# A nanobody against a bacterial DUF309 domain-containing protein

The target is a DUF309 domain-containing protein from bacteria: MKKRTKTEVKIRNILSDILLTSIKASMSYSILHSLKVLCERILCTGKVDVRDIQECIDWKSVSRDSCFLSLFCVSPEGMVELREEFKGYGSYICSRVKSYWGFLSKELSADKGFLVDELKKGILLFNSGFYFECHEFLEDLWKRSEGREKEFLKGLIHACVAFYHLEYENYEGALGYLNRSYNNLKGFIPVFWGIDVKDFTRGLLNCVEVLRGSYVKERLVIPKLKVIS

The starting nanobody, numbered sequentially along its chain, is: QVQLAESGGGLVQAGGSLRLSCAASGRDFDILVMGWFRQAPGKERDFVAGIFVFDGTKYYADSVKGRFTITRDNYKNTLYLQMDSLKPEDTAVYYCKGIVVDLVSGRLELVWGQGTLVTVSS

Co-folded model of the target and the binder:
């Protein structure tokens, strides 16, 4: 099992908030772009003069953004740098911010059927491998849902949690949540909410079989959520 | 526009104390950072102390650690520098600096006060 530091968990939580805000409201698109620019500059030099990036940063939005304020500081000399607590995590932060920007700028904008539908946003997060962020997004939707939709979302949330655990090589945790996800979703076979549940649950069972047999991550194929038009 | 006004400078004997104040005034701005710099005659302006407004993180130059204390009144947008155990070497014009965002233009601005003279006699 891969260990995560308390600092990595803290960074993950801060960064997931900006992705989810950007997906829900589009208002944070300029903030995420500004964070990408900052990360790229700071990764090269450790710090950057605010005057050198004035035209690249939406300071009105950034100066009030909790993600920026939690990760970065501005020194009295006018230099932007990572907070002392997060120094040494520059590559990790930059990698995740660039992945989020790539997702928003390519995946979301390229889909012509994009995106008045909250469920479709969740599907795109899952299929893009953002399992932690997807579970956070779907939990918010689940809280506002009732009846069969709420039960279905619970099954998808358990799948997100399972594959998140798998990324950190928590095979026992992953297996438990895969079984929970299957049990939630089996009543929705073959299709629910326009999603091919039969295909997805078959993929979950295949994952369970692989994990029970050997815990061999390399043989494991994570199923996609497929929309049936 | 934002303006910074310093007060509290003066003459003091070595070992004495002074408290500097810097009031930020204006409309439609957010303050990211406030700080104190000083300039001795014939020298360049040196950093003294600063504060990151969001969480109150404080910065001190090595030469003043343990002797100077920076604080801020969040509601009044006023910055304070308590200077204890003053030395002749602390003699300088002390400038307040702000790093602010103009909410109308959306631009980040670096703003200086006019300065207040501190003289420490031996």
């Amino acid at each position: 099992m891969k260990k995560r530091t308390k600092t990595e968990v803290k960074i993950r939580n801060i960064l997931s908030d900006i992705l989810l805000t950007s997906i829900k409201a589009s208002m944070s698109y300029s903030i995420l772009h500004s964070l990408k620019v900052l990360c790229e500059r700071i990764l090269c030099t450790g710090k950057v003069d605010v005057r050198d990036i004035q035209e690249c940063i939406d300071w009105k939005s950034v100066s009030r953004d909790s993600c920026f304020l939690s990760l970065f500081c501005v020194s009295p000399e006018g230099m932007v740098e990572l907070r002392e607590e997060f120094k040494g995590y520059g590559s990790y932060i930059c990698s995740r911010v660039k992945s989020y920007w790539g997702f928003l700028s390519k995946e979301l904008s390229a889909d012509k059927g994009f995106l008045v539908d909250e469920l479709k946003k969740g599907i795109l997060l899952f299929n893009s491998g953002f399992y932690f962020e997807c579970h956070e997004f779907l939990e918010d939707l689940w809280k506002r849902s009732e009846g069969r939709e709420k039960e279905f979302l619970k099954g998808l949330i358990h799948a997100c949690v399972a594959f998140y655990h798998l990324e950190y090589e928590n095979y026992e945790g992953a297996l438990g949540y895969l079984n929970r996800s299957y049990n939630n979703l089996k009543g929705f076979i073959p299709v629910f909410w326009g999603i091919d549940v039969k295909d997805f649950t078959r993929g979950l069972l295949n994952c369970v079989e692989v994990l029970r047999g050997s815990y061999v991550k390399e043989r494991l194929v994570i199923p996609k959520l497929k929309v049936i038009s | 526009q934002v303006q910074l006004a310093e007060s509290g400078g003066g003459l003091v004997q070595a070992g004495g104390s002074l408290r500097l104040s810097c009031a930020a005034s204006g409309r439609d701005f957010d303050i990211l950072v406030m700080g104190w710099f000083r300039q001795a005659p014939g020298k360049e302006r040196d950093f003294v102390a600063g504060i990151f407004v969001f969480d109150g993180t404080k910065y001190y130059a090595d030469s003043v650690k343990g002797r100077f204390t920076i604080t801020r009144d969040n509601y009044k947008n006023t910055l304070y520098l308590q200077m204890d155990s003053l030395k002749p070497e602390d003699t300088a014009v002390y400038y307040c600096k702000g790093i602010v965002v103009d909410l109308v233009s959306g631009r980040l601005e670096l703003v200086w006060g006019q300065g207040t003279l501190v003289t420490v006699s031996s």

Nothing here rests on measurement; every structure and every effect on binding is a computed prediction.

## CDR3 and the helical face of the target

Does the variant with R107→E and L110→I hold on to the target more tightly than the starting design? Seemingly not; its predicted grip loosens sharply, and no reliable bound structure emerges. The binder's R107, in CDR3, lies against target Q54 and forms a salt bridge with target E55. Glutamate reverses its charge, so attraction plausibly turns into repulsion. L110, in the same loop, only grazes target V50 and R51. The charge reversal is the more obvious suspect, but the two mutations are not tested apart. The starting design remains the reference, the best design so far.

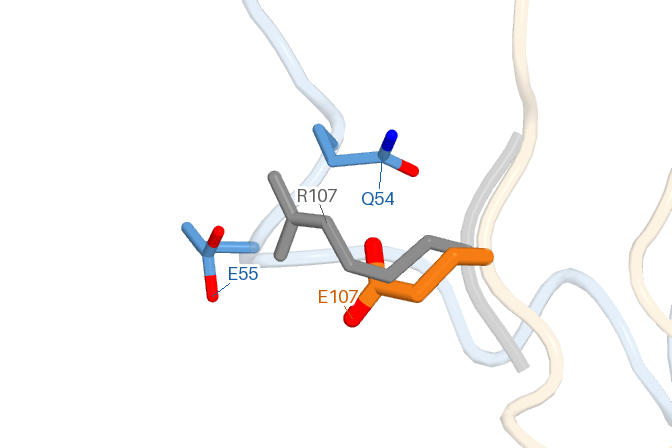
R107→E near target Q54 and E55, with the variant overlaid on the earlier design's pose, the old side chain in gray, the new one in orange and target residues in blue. Each close-up shows one of several predicted models, with close polar atoms joined by dashes; the text counts only contacts that most of the models share.

What is the expected binding outcome of T57→P with L108→F? Probably greatly diminished binding, with no dependable placement on the target. The binder's L108, in CDR3, rests against target V50 and W59, and its backbone hydrogen-bonds to target Q54. A phenyl ring may be too bulky there. T57, in CDR2, hardly reaches target R83, but proline restricts the backbone and could distort that loop. Either mutation could be responsible, and neither is kept.

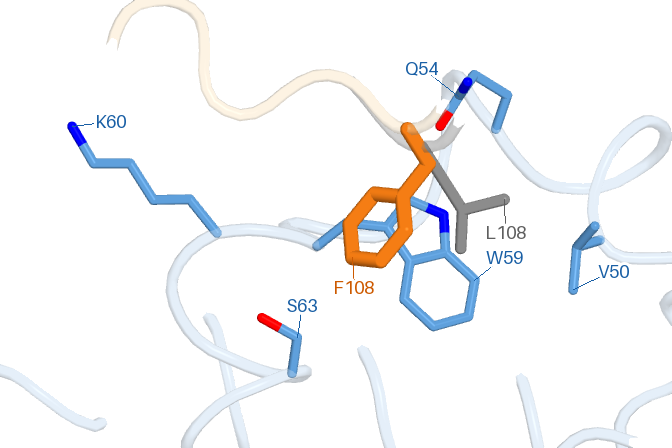
L108→F, overlaid on the earlier design's pose, with target V50, Q54, W59, K60 and S63.

## CDR2 and CDR3 across the binding site

What do F52→D and F54→Y do to the binder's predicted affinity for the target? They raise it. Both positions are in CDR2. F52 lies against target C73 and R83, whereas D52 forms a salt bridge with R83, which already pairs with the binder's D55. Y54 keeps the phenylalanine's contact with target L69 and adds a hydrogen bond to target S70. Elsewhere, binder D30 settles against target R64, and binder F47 loses touch with target E77. A second acid beside an arginine and a hydroxyl beside a serine both make chemical sense, though their shares of the gain are unknown. This variant becomes the reference.

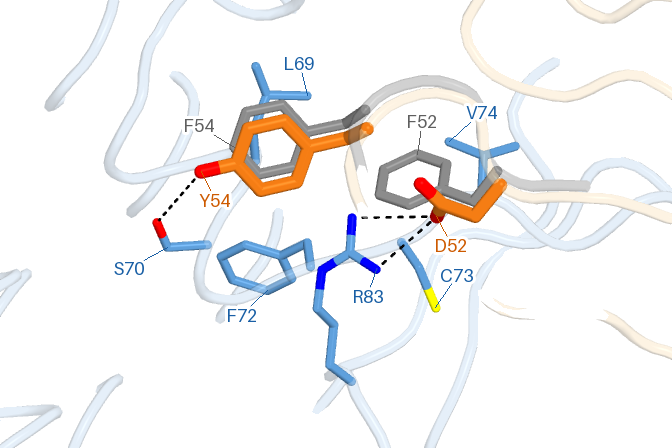
F52→D and F54→Y with target L69, S70, F72, C73, V74 and R83.

Does the variant with G106→A and L108→K bind more tightly? Seemingly not; predicted binding is far weaker, and the complex cannot be modelled with confidence. Lysine puts a charge where the binder's L108 meets the nonpolar side chains of target V50 and W59, which is likely to be costly. G106 only brushes target W59 and K60, but glycine can adopt backbone angles that alanine resists, so the shape of CDR3 may suffer too. The reference stands.

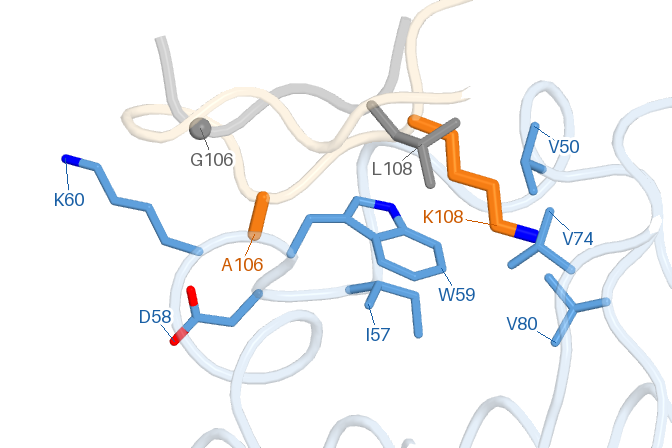
L108→K and G106→A, overlaid on the earlier design's pose, with target V50, I57, D58, W59, K60, V74 and V80.

How is binding expected to respond to Y54→D with L103→Y? It probably falls a long way, and no trustworthy binding arrangement is found. Aspartate at binder position 54 removes the ring that covers target L69, and it may be too short to reach target S70. In CDR3, L103 lies against target R64 while its backbone hydrogen-bonds to target K60, a fit that the larger tyrosine could upset. The damage cannot be assigned to one site, and both mutations are dropped.

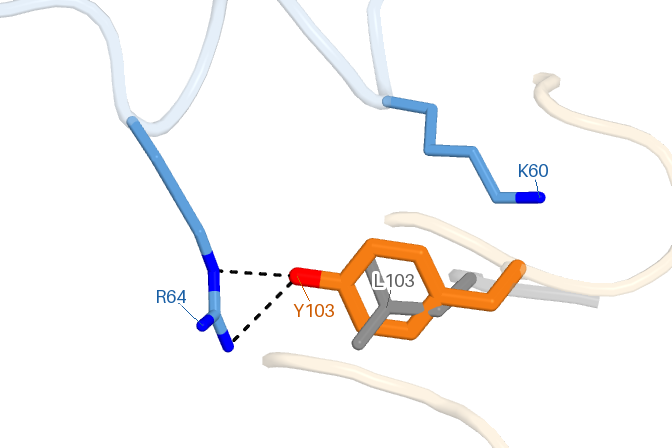
L103→Y with target K60 and R64.

What do I99→L and L108→I do to the modelled affinity? They lower it steeply, leaving the binder without a convincing position on the target. In the reference, CDR3's I99 touches target V74 and P76, and L108 touches target V50 and W59. Both mutations preserve size and hydrophobicity and merely move a branch in the side chain, which suggests that exact shape matters at one or both sites. Every replacement of L108 so far accompanies a large predicted loss, though always alongside another mutation. The reference is unchanged.

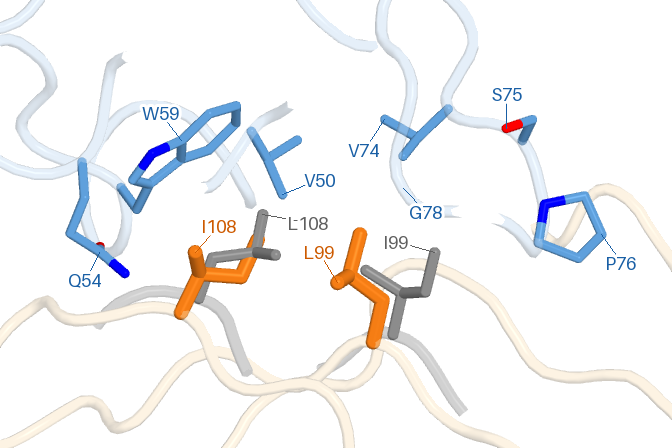
L108→I and I99→L with target V50, Q54, W59, V74, S75, P76 and G78.

Does the variant with I99→V and V104→T grip the target more firmly? Seemingly not; its predicted grip stays similar. The shorter V99 still reaches target V74 but no longer P76, while binder L110 gains a contact with target R51. Position 104, also in CDR3, has no lasting contact as either valine or threonine. Valine branches close to the backbone as isoleucine does, which may be why it is tolerated at 99. Neither mutation is carried forward.

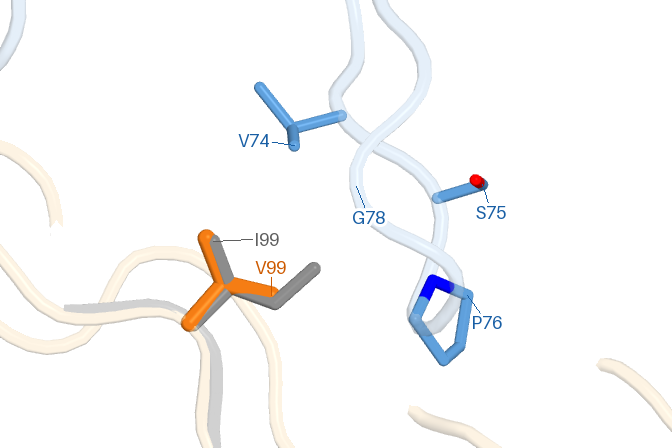
I99→V with target V74, S75, P76 and G78.

## CDR1 beside target S63 and R64

What is the expected binding outcome of D30→N? Probably improved binding. The binder's D30 lies against target R64 and forms a salt bridge with it. N30 gives up both interactions and hydrogen-bonds to target S63 instead. The contacts alone do not explain why this trade pays. One possibility is that a neutral amide costs less to draw out of water than a charged carboxylate, and salt bridges near solvent often contribute little. N30 joins the reference.

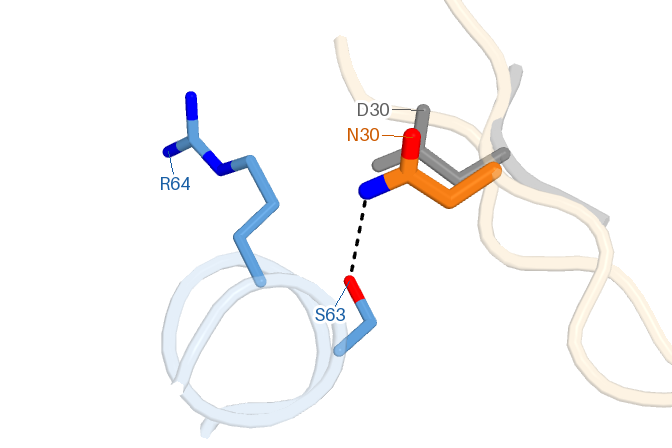
D30→N with target S63 and R64.

## CDR3 and the target loop around P76

What does K97→W do to the binder's predicted affinity? Nothing meaningful; it holds steady. K97, at the base of CDR3, hydrogen-bonds to the backbone of target P76, whereas tryptophan stacks against that proline. The surroundings shift too. Binder V33 loses contact with target S75 and P76, and framework residue F37 loses P76. Meanwhile binder Y54 gains packing against target S70, and L103 against target K60 and R64. The large ring seems to redistribute contacts without a net benefit, so K97 stays.

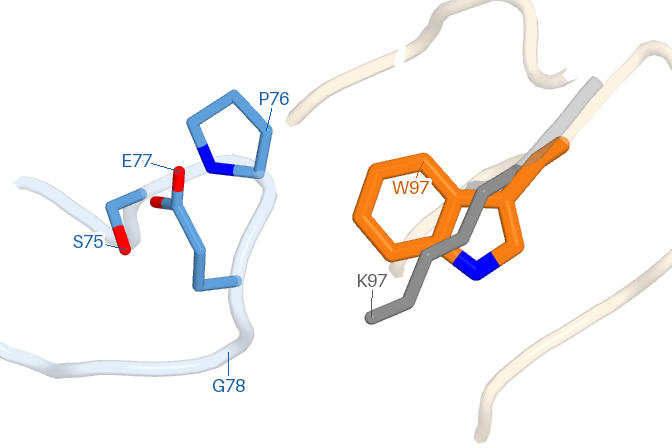
K97→W with target S75, P76, E77 and G78.

Does the S105→T variant hold the target more tightly? Seemingly not; the computed grip is much the same. This CDR3 position makes no persistent contact with the target as either residue, so the extra methyl group presumably has nothing to act on. The reference keeps its serine.

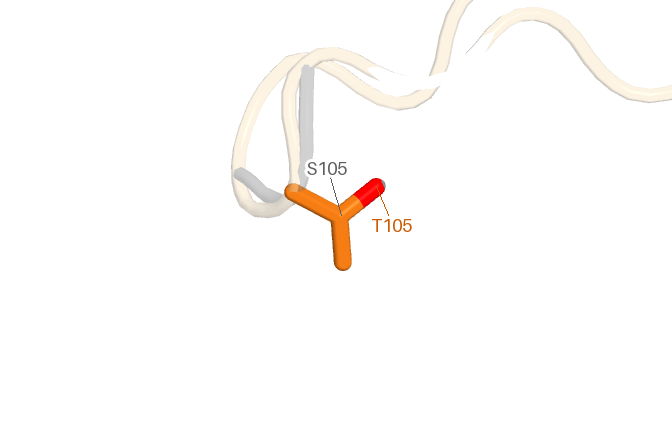
S105→T, with no target residue near enough to be drawn.

What is the expected outcome when S105→T is combined with L110→F? Probably improved binding. T105 again stays clear of the target. The binder's L110 rests against target R51 alone, while F110 spans target V50, R51 and G78. Because S105→T makes no appreciable difference by itself, the phenylalanine most likely supplies the gain, its broad ring bridging the helix and the nearby strand. Both mutations enter the reference.

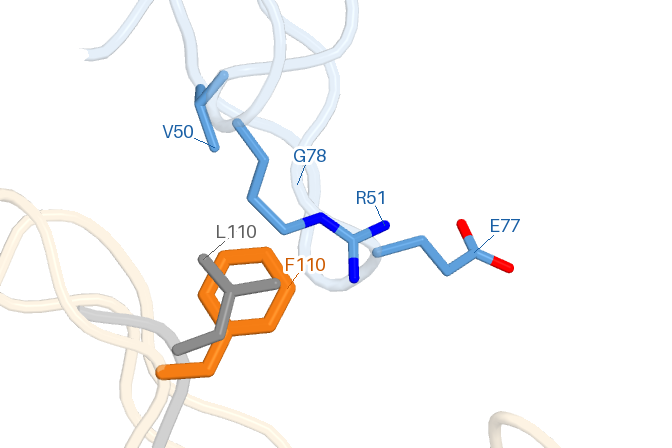
L110→F with target V50, R51, E77 and G78.

## Contacts from all three binder loops

What does Y54→K do to the predicted affinity? It lowers it. Lysine at this CDR2 position still touches target L69, but it loses the hydrogen bond to target S70 and comes up against target R83. A flexible chain probably covers the leucine less well than a ring does, and its positive charge is a poor neighbour for arginine. The reference retains Y54.

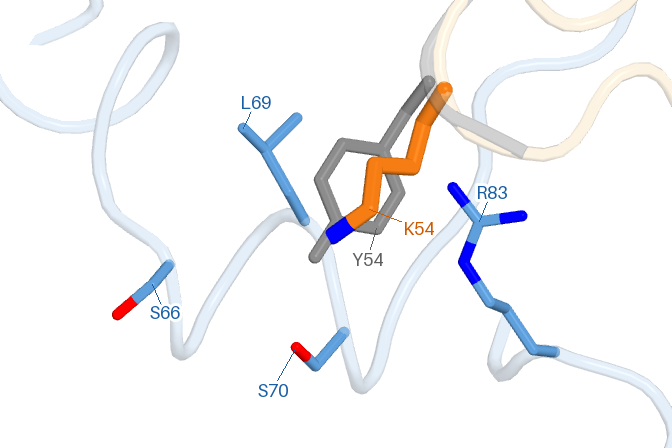
Y54→K with target S66, L69, S70 and R83.

Does the variant with L32→N and F110→L bind more firmly? Seemingly not; its predicted hold weakens drastically, and no credible complex is obtained. The binder's L32, in CDR1, sits against target S63, and a polar asparagine may disturb that fit or the loop's own packing. Leucine at 110 removes the ring that spans target V50, R51 and G78. Earlier designs form a modelled complex with L110, which casts suspicion on N32, although it is not tested alone. Neither mutation is adopted.

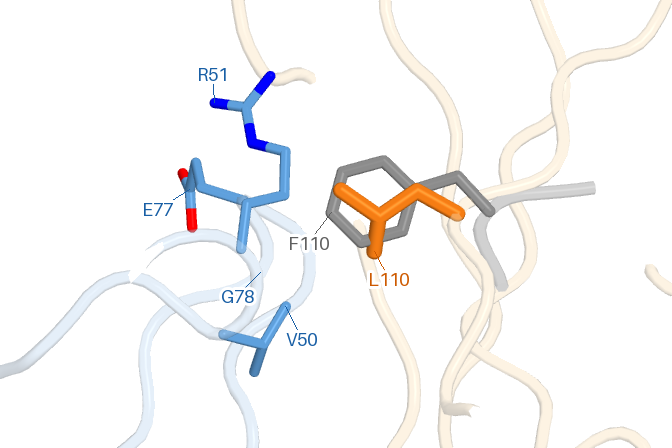
F110→L with target V50, R51, E77 and G78.

What is the expected binding outcome of Y59→W with F110→L? Probably unchanged binding. In the binder's CDR2, Y59 touches target P76, and the larger tryptophan reaches both S75 and P76. At position 110, leucine loses the phenylalanine's contacts and only skims target V50. A gain at one site may offset a loss at the other, but Y59→W is never examined by itself. The reference stays as it is.

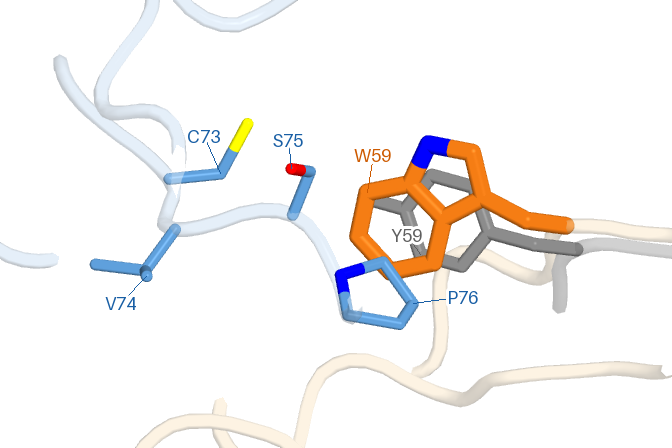
Y59→W with target C73, V74, S75 and P76.

## The interface as a whole

The best design carries D30→N, F52→D, F54→Y, S105→T and L110→F. It is predicted to bind far better than the starting nanobody, with a confidently modelled interface.

Its sequence is: QVQLAESGGGLVQAGGSLRLSCAASGRDFNILVMGWFRQAPGKERDFVAGIDVYDGTKYYADSVKGRFTITRDNYKNTLYLQMDSLKPEDTAVYYCKGIVVDLVTGRLEFVWGQGTLVTVSS

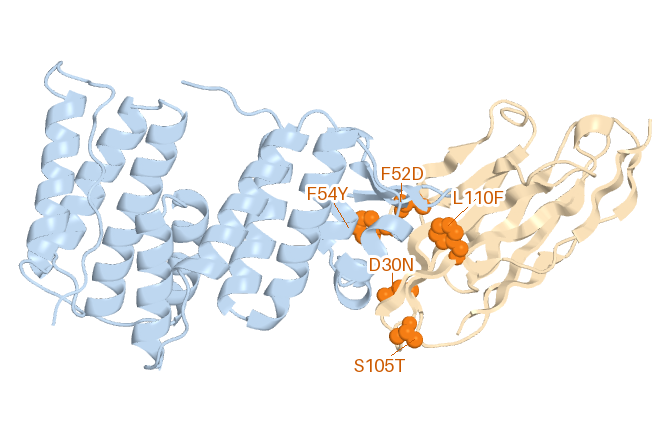
The final complex, with the target in pale blue, the binder in pale orange and the side chains that differ from the start as orange spheres.

What does this target want from a binder? Along the target's helices, the predictions favor a CDR3 with a positive R107 opposite target E55, a leucine at 108 against target V50 and W59, and an aromatic F110 across target V50, R51 and G78. Binder V101 covers target W59 and S63, and the backbones of L103 and L108 hydrogen-bond to target K60 and Q54. In CDR1, a neutral N30 bonded to target S63 is preferred to aspartate, with the nonpolar L32 alongside.

In CDR2, the favored arrangement has the acidic D52 and D55 at target R83, and a tyrosine at 54 that serves both target L69 and S70. Target P76 is enclosed by binder V33, F37, F47 and Y59, with K97 bonded to its backbone and the branched I99 on nearby V74. Binder positions 104 and 105 make no steady contact and appear to tolerate threonine.

The predictions argue against lysine at binder position 54, next to target R83. They also advise caution with an acid at 107 or 54, any replacement of L108, leucine at 99, tyrosine at 103, alanine at 106, proline at 57 and asparagine at 32, although each of these appears only in a paired variant whose predicted loss may come from its partner.